The starting design is a 63-residue, three-helix minibinder that lies against a DUF4326 domain-containing protein from Micrococcales. All structures and binding effects here are calculated, and would need checking at the bench.

Target sequence: MTIPQRVQRRRTKGWRMPDNTIYVGRGSKWGNPYTLEIMQKKIDELAGLFETESSISAREMAVEAFRCDMKYGPESAWWWYGPHMKILTALKHLHDLRGKNLACWCPLDQPCHADVLLELANTEGS

Starting binder: GLTLEQELALIDLVMAMADEEATERTIERSIERLREKLSDEEFEEVLAIARRAARKLREERRR

The predicted pose of the binder on its target:
């Protein structure tokens, strides 16, 4: 058995999508609807509510919101804040991702919703 | 300070508590996630912080 992995899609000349790989970024059925712009606005709203200087980035919050929506649906703290219809689409087609590498533009050393999709699509407890 | 995972769980809880449409089940799940990431002593302190932050956020949204 092979372990599906996250792949960084690149713009460099000569780069091509590996075999057994599905693009899950913006524009696909599985794209994260929580954009960096939306999450930065949320970070700005939260500024000053806690006693500490927050180090959470818009990218980290976007992935967290996606994770919660995908795992908990309407019980997610983010469900009614964001465009949950896009989450429903990703859930409807989640089974297509089983056993596939998942490609997105995000650098591999950065958080990405593709990590969430890898986990959820490949859980053996089905 | 809080770790990244602890801070994310705190934010989730604040979002749930401040959201007028959130169900009791949503809030309970967010609390469980926070409790899993903290010691018992830390949990009570952080929960109090979450409650204060959620109140402030609700007040800001009513402007």
């Amino acid at each position: 058995m092979t372990i599906p992995q996250r792949v960084q899609r690149r713009r460099t000349k000569g780069w091509r999508m590996p075999d057994n790989t599905i693009y899950v970024g913006r524009g696909s059925k599985w794209g994260n609807p929580y954009t960096l712009e939306i999450m930065q606005k949320k970070i700005d709203e939260l500024a000053g509510l806690f006693e500490t200087e927050s180090s959470i980035s818009a990218r980290e919050m976007a992935v967290e919101a996606f994770r919660c929506d995908m795992k908990y649906g309407p019980e997610s703290a983010w469900w009614w804040y964001g465009p949950h219809m896009k989450i429903l689409t990703a859930l409807k087609h989640l089974h297509d991702l089983r056993g596939k590498n998942l490609a997105c533009w995000c650098p591999l050393d950065q958080p990405c919703h593709a990590d969430v999709l890898l986990e959820l699509a490949n859980t053996e407890g089905s | 300070g809080l770790t990244l995972e602890q801070e994310l769980a705190l934010i989730d809880l604040v979002m749930a508590m401040a959201d007028e449409e959130a169900t009791e089940r949503t809030i309970e799940r967010s609390i469980e996630r926070l409790r899993e990431k903290l010691s018992d002593e830390e949990f009570e302190e952080v929960l109090a912080i979450a409650r204060r932050a959620a109140r402030k956020l609700r007040e800001e949204r009513r402007r």

Helix 1 lays L8, I11 and M15 along a largely hydrophobic stretch that includes target F50, I56, M61 and W78. Helix 2 reaches target Y72 and E75, and helix 3 rests on target L49. Swaps always refer to the binder, and each mutant is compared with the working design, meaning the best so far.

The first mutant is L8F/V14I, where L8 touches target I56 and E64, and V14 touches target F50. Predicted binding is steady. F8 reaches further, to target C68 and W78, while I14 keeps the same partner. The extra contact brings no clear benefit, so the start stays.

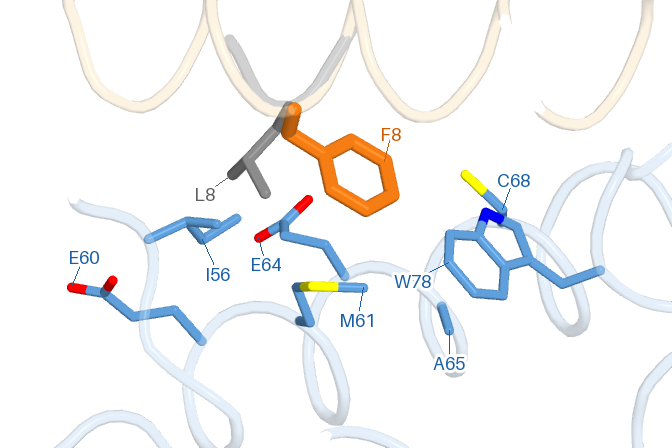
L8F beside target I56, E64, C68 and W78, with the old side chain gray, the new one orange and target residues blue. Only one of the repeated predictions is pictured each time, with dashes for its possible hydrogen bonds; the description keeps to bonds found in a majority of the models.

L8F/E60R pairs the same leucine swap with one at binder E60, which has no lasting target contact. Binding-wise, the variant is predicted to improve. F8 again spreads across its patch, and R60 hydrogen bonds to the backbone of target E45 and A47 while lying against target L49. Since the previous F8 mutant was neutral, I suspect the arginine, which suits this acidic neighborhood. Both swaps enter the working design.

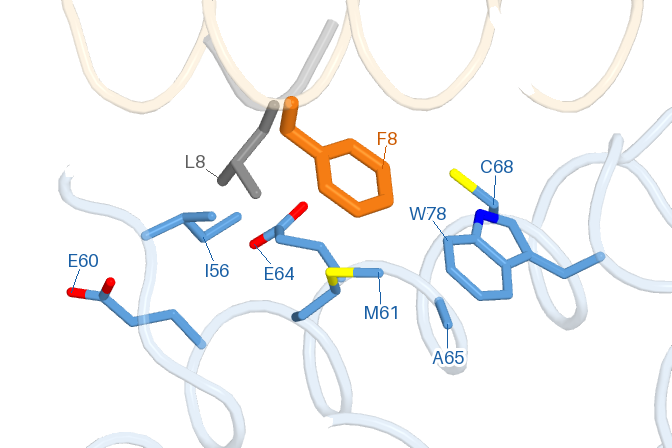
L8F with target I56, M61, E64, C68 and W78.

In R29S/E45R, binder R29 touches target Y72 and forms a salt bridge with target E75, while binder E45 has no regular partner. This mutant performs far better than the working design in the prediction. S29 hydrogen bonds to target E75, and R45 still finds no partner. The contacts hardly explain so large a gain, though a small serine may let helix 2 settle, and R45 may complement the target's acidic surface from a distance. Both are kept.

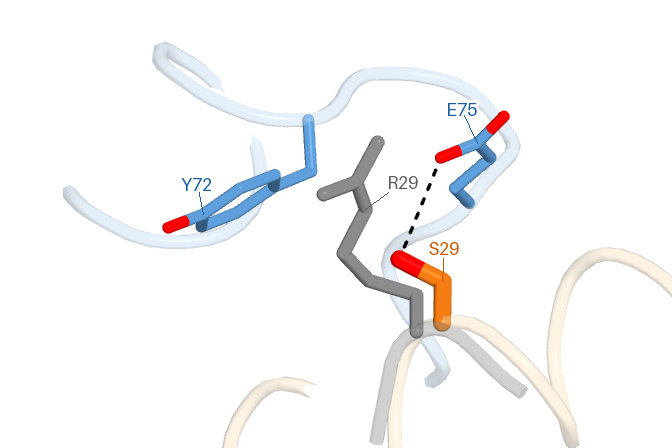
R29S next to target Y72 and E75.

S29F/L57T replaces that serine and a leucine resting on target E45 and L49. The result is a large loss of predicted affinity. F29 touches target Y72 and E75 but cannot hydrogen bond, and T57 only grazes the target. Either lost interaction could be responsible, and the mutant is dropped.

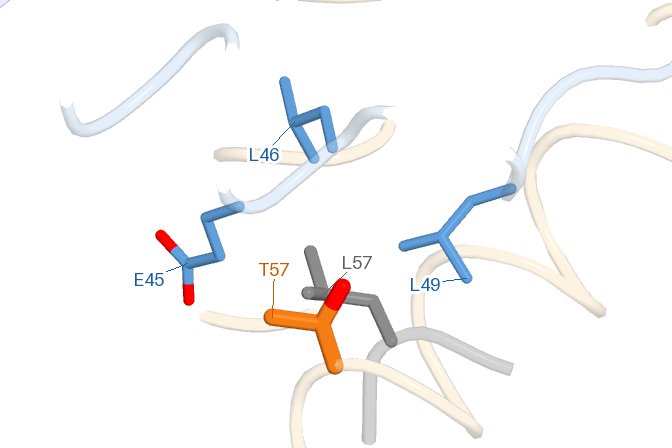
L57T near target E45, L46 and L49.

E7I/F8Y changes E7, which hydrogen bonds to target S54, S55 and the I56 backbone, along with the broadly packed F8. Basically, the pair pushes modelled binding far downward. I7 cannot make those bonds, and Y8 retains only target I56 and E64, perhaps because its hydroxyl fits poorly there. Neither is kept.

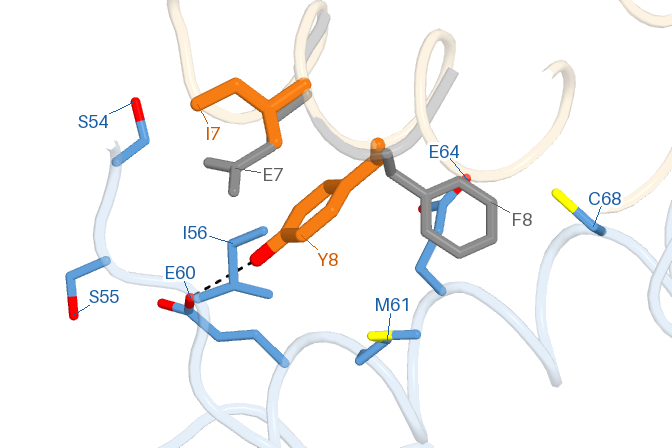
E7I and F8Y with target S54, S55, I56 and E64.

Next is I11Y/R61Y. I11 sits among target L46, F50, I56 and M61, and R61 pairs with target E45 but lies near the like-charged target K42. Computed binding holds level. Y11 keeps its neighbors and adds a hydrogen bond to target S54, while Y61 bonds to target K42 and E45. Binder R60 loses some contacts, possibly offsetting these gains, and the working design stands.

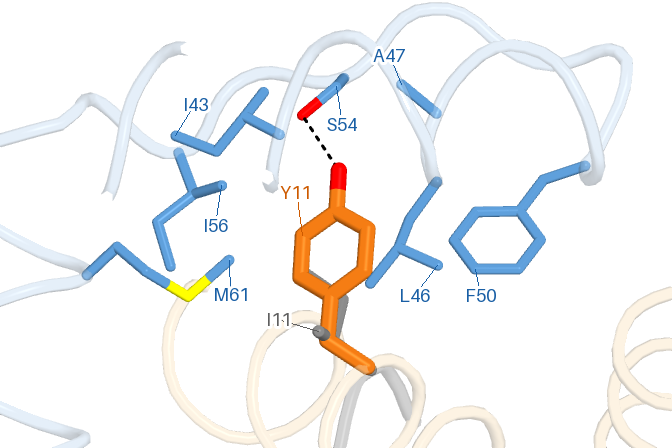
I11Y among target L46, F50, S54, I56 and M61.

E7K/F8M revisits the glutamate on the target's serines and its aromatic neighbor. The variant's predicted binding is essentially unchanged. K7 keeps a backbone bond to target S55 and forms a salt bridge with target E53, while M8 covers target I56, M61, E64 and W78. A long polar residue beside a hydrophobic one seems sufficient here, but nothing carries forward.

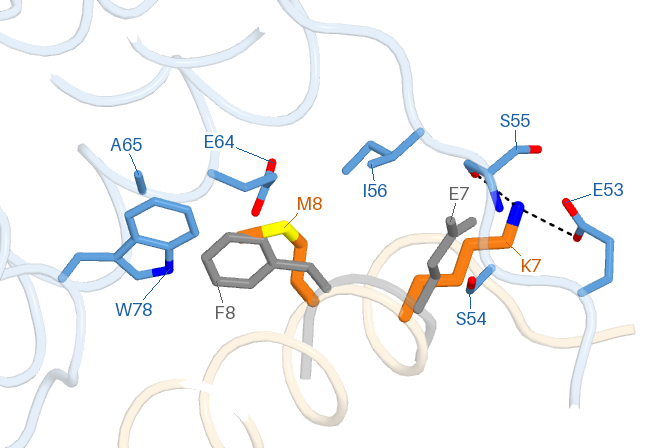
E7K and F8M with target E53, S55, I56 and W78.

I11V/A53E alters the isoleucine in the hydrophobic cluster and an alanine against target L49 and F50. It is predicted to perform far worse than the working design. V11 trades target I56 for W78, and binder E53 loses target F50. A charge beside those hydrophobic residues is a plausible culprit, though the shorter valine may contribute. Both are discarded.

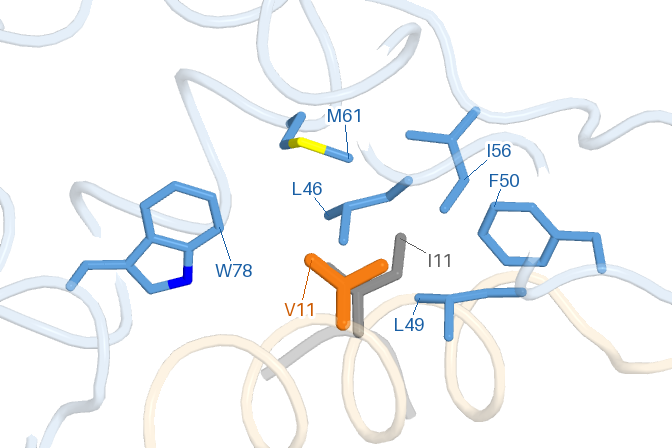
I11V among target L46, F50, I56, M61 and W78.

In D12T/D19N, D12 bonds to the backbone of target A77, and loop residue D19 just brushes target W80. This gives a predicted affinity gain. T12 hydrogen bonds to target W78, while N19 bonds to the target W80 backbone and lies against target Y81. Binder M15 and T23 also gain contacts there. Shedding two negative charges probably helps the binder settle on this aromatic patch, and both swaps join the working design.

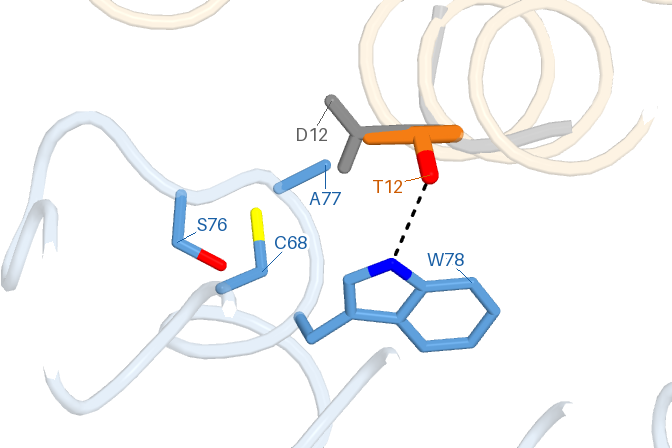
D12T beside target A77 and W78.

E7Q/V46A changes the serine-binding glutamate and a valine with no consistent target contact. It moves computed binding essentially nowhere. Q7 keeps the hydrogen bonds and A46 stays out of contact, suggesting that position 7 needs no negative charge. The working design is unchanged.

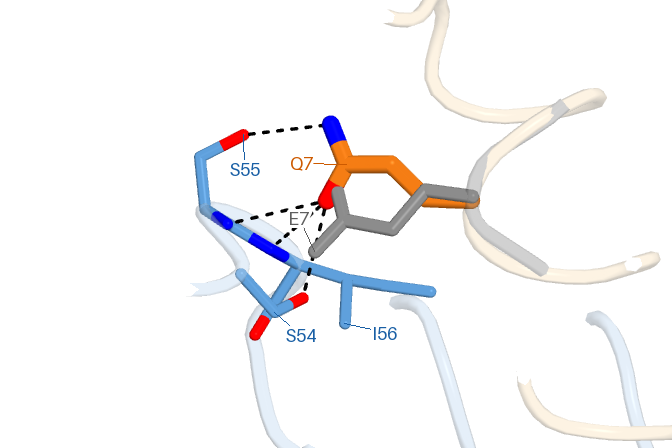
E7Q with target S54, S55 and I56.

For I49Y/R61K, I49 touches target E51, and R61 now forms a salt bridge with target E45 and a hydrogen bond with target Y81. Predicted binding is much lower. Y49 adds target F50 and a backbone bond to target E51, but K61 hardly reaches Y81, and binder N19, T23 and T26 lose contacts with target W80. Lysine may be unable to span both of arginine's partners, although the bulky Y49 could share the blame. The mutant is set aside.

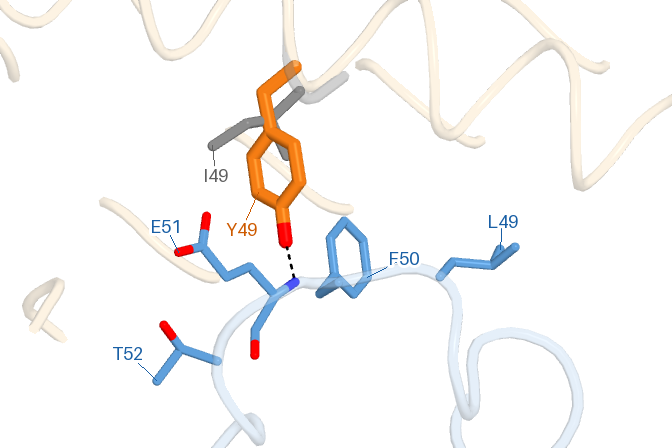
I49Y near target F50 and E51.

M15S/L57K replaces a methionine lying against target K42, W78 and Y81, plus the leucine on target E45 and L49. Binding-wise, the prediction is severely impaired. No reliable bound arrangement emerges, so there are no new contacts to read. Removing two hydrophobic supports at once is the likely cause, and neither swap is kept.

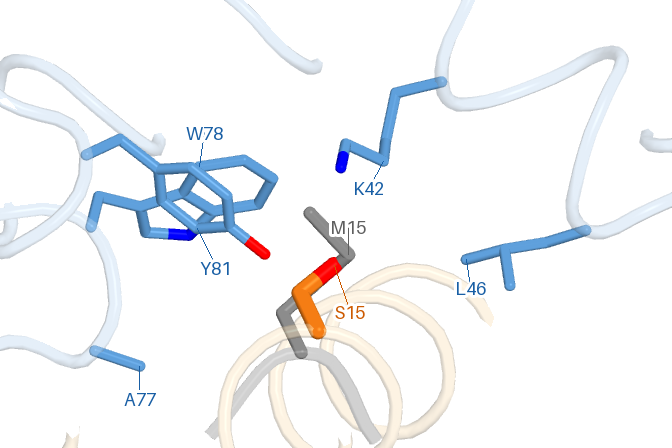
M15S with target K42, W78 and Y81.

R25Q/R61E changes two arginines, which form salt bridges with target E75 and E45 respectively. The mutant is expected to perform far worse than the working design. Q25 still touches its glutamate but loses the bridge, binder E61 disengages, and contacts with target W80 again fall away. Lost charge pairing, perhaps with repulsion from target E45, would explain this. Both arginines stay.

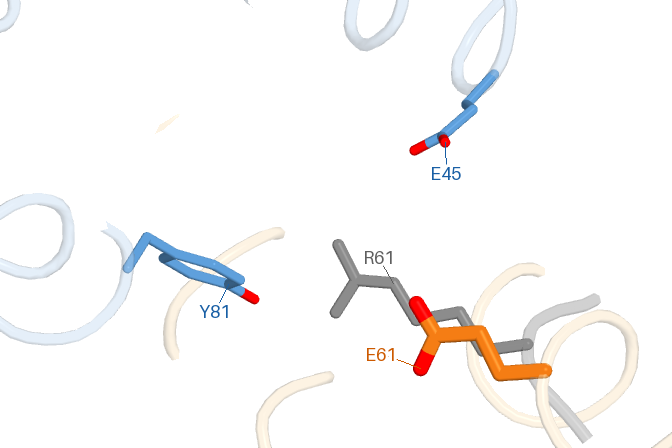
R61E near target E45 and Y81.

I49V/R52K alters two neighbors of target E51, one touching it and the other forming a salt bridge. Predicted affinity is at parity. V49 shifts to target F50 and K52 has no stable partner, so this bridge looks dispensable. The working design stands.

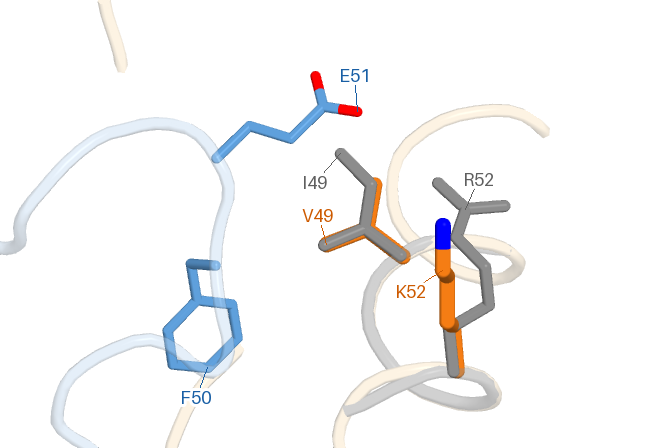
I49V and R52K beside target F50 and E51.

E7Q/F8L returns to the serine-binding glutamate and the phenylalanine stretching from target I56 to W78. Modelled binding barely moves. This time Q7 only leans on target I56, and L8 covers target I56, M61 and E64. Neither the ring nor the full hydrogen-bond network appears essential, though neither swap is adopted.

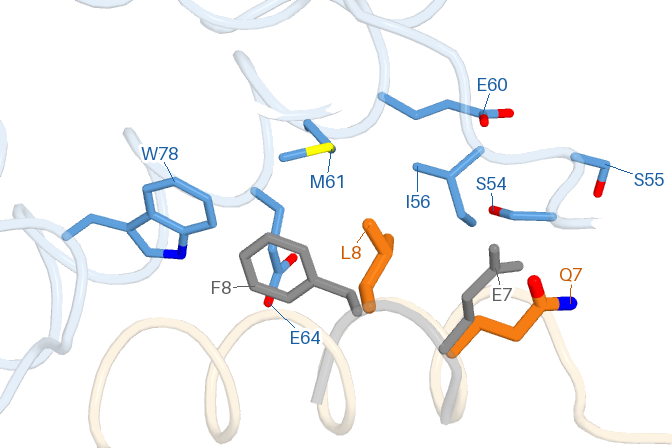
E7Q and F8L with target S55, I56, M61 and E64.

F8E/N19D replaces that phenylalanine and the asparagine bonded to the target W80 backbone. Computed binding is far lower. E8 puts a negative charge near target E60 and E64, D19 loses the backbone bond, and binder E7 loses several bonds too. Repulsion and the missing amide donor could both matter, and the mutant is dropped.

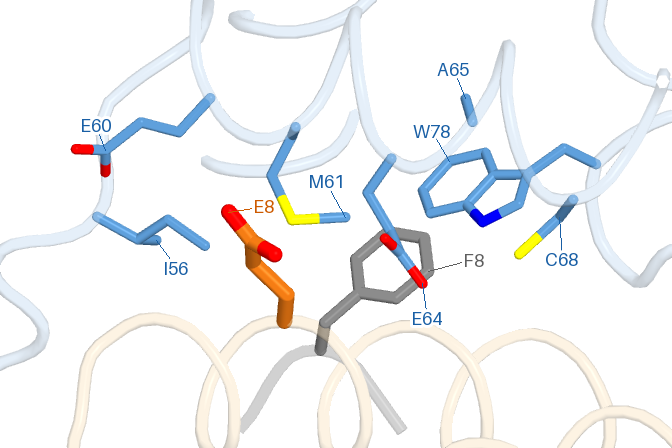
F8E with target I56, E60, M61 and E64.

The best design overall is L8F/D12T/D19N/R29S/E45R/E60R, with a confidently modelled interface and predicted binding far better than the start.

Final binder: GLTLEQEFALITLVMAMANEEATERTIESSIERLREKLSDEEFERVLAIARRAARKLRERRRR

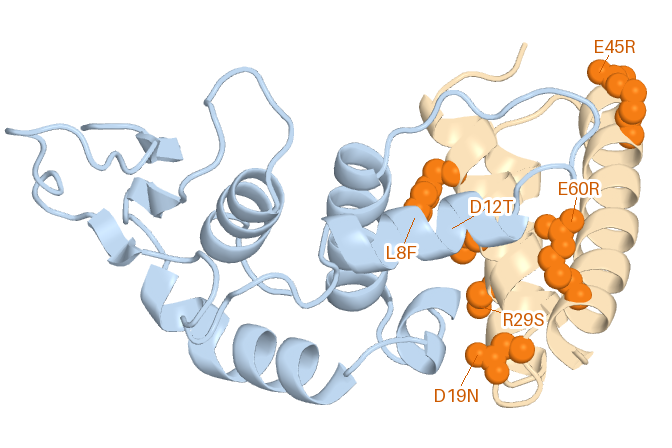
The final complex, with the target pale blue, the binder pale orange and side chains that differ from the start as orange spheres.

Bearing in mind that every swap came with a partner, the predictions favor a hydrophobic helix 1 face against target F50, I56, M61, W78 and Y81. That means F, M or L at binder position 8, I or Y at 11, and M at 15. Around it, they favor a long polar residue at 7 for the target's serines, neutral hydrogen bonders at 12 and 19 for target W78 and W80, and serine at 29, with R25 nearby, for target E75.

On helix 3, they favor A53 and L57 against target L49, and arginines at 60 and 61 by target E45, with tyrosine tolerated at 61 in an earlier background. Arginine at 45 accompanies a large predicted gain without steady contact. The things to avoid are acids at 8, 19, 53 or 61, isoleucine at 7, tyrosine at 8, and polar replacements at 15 or 57.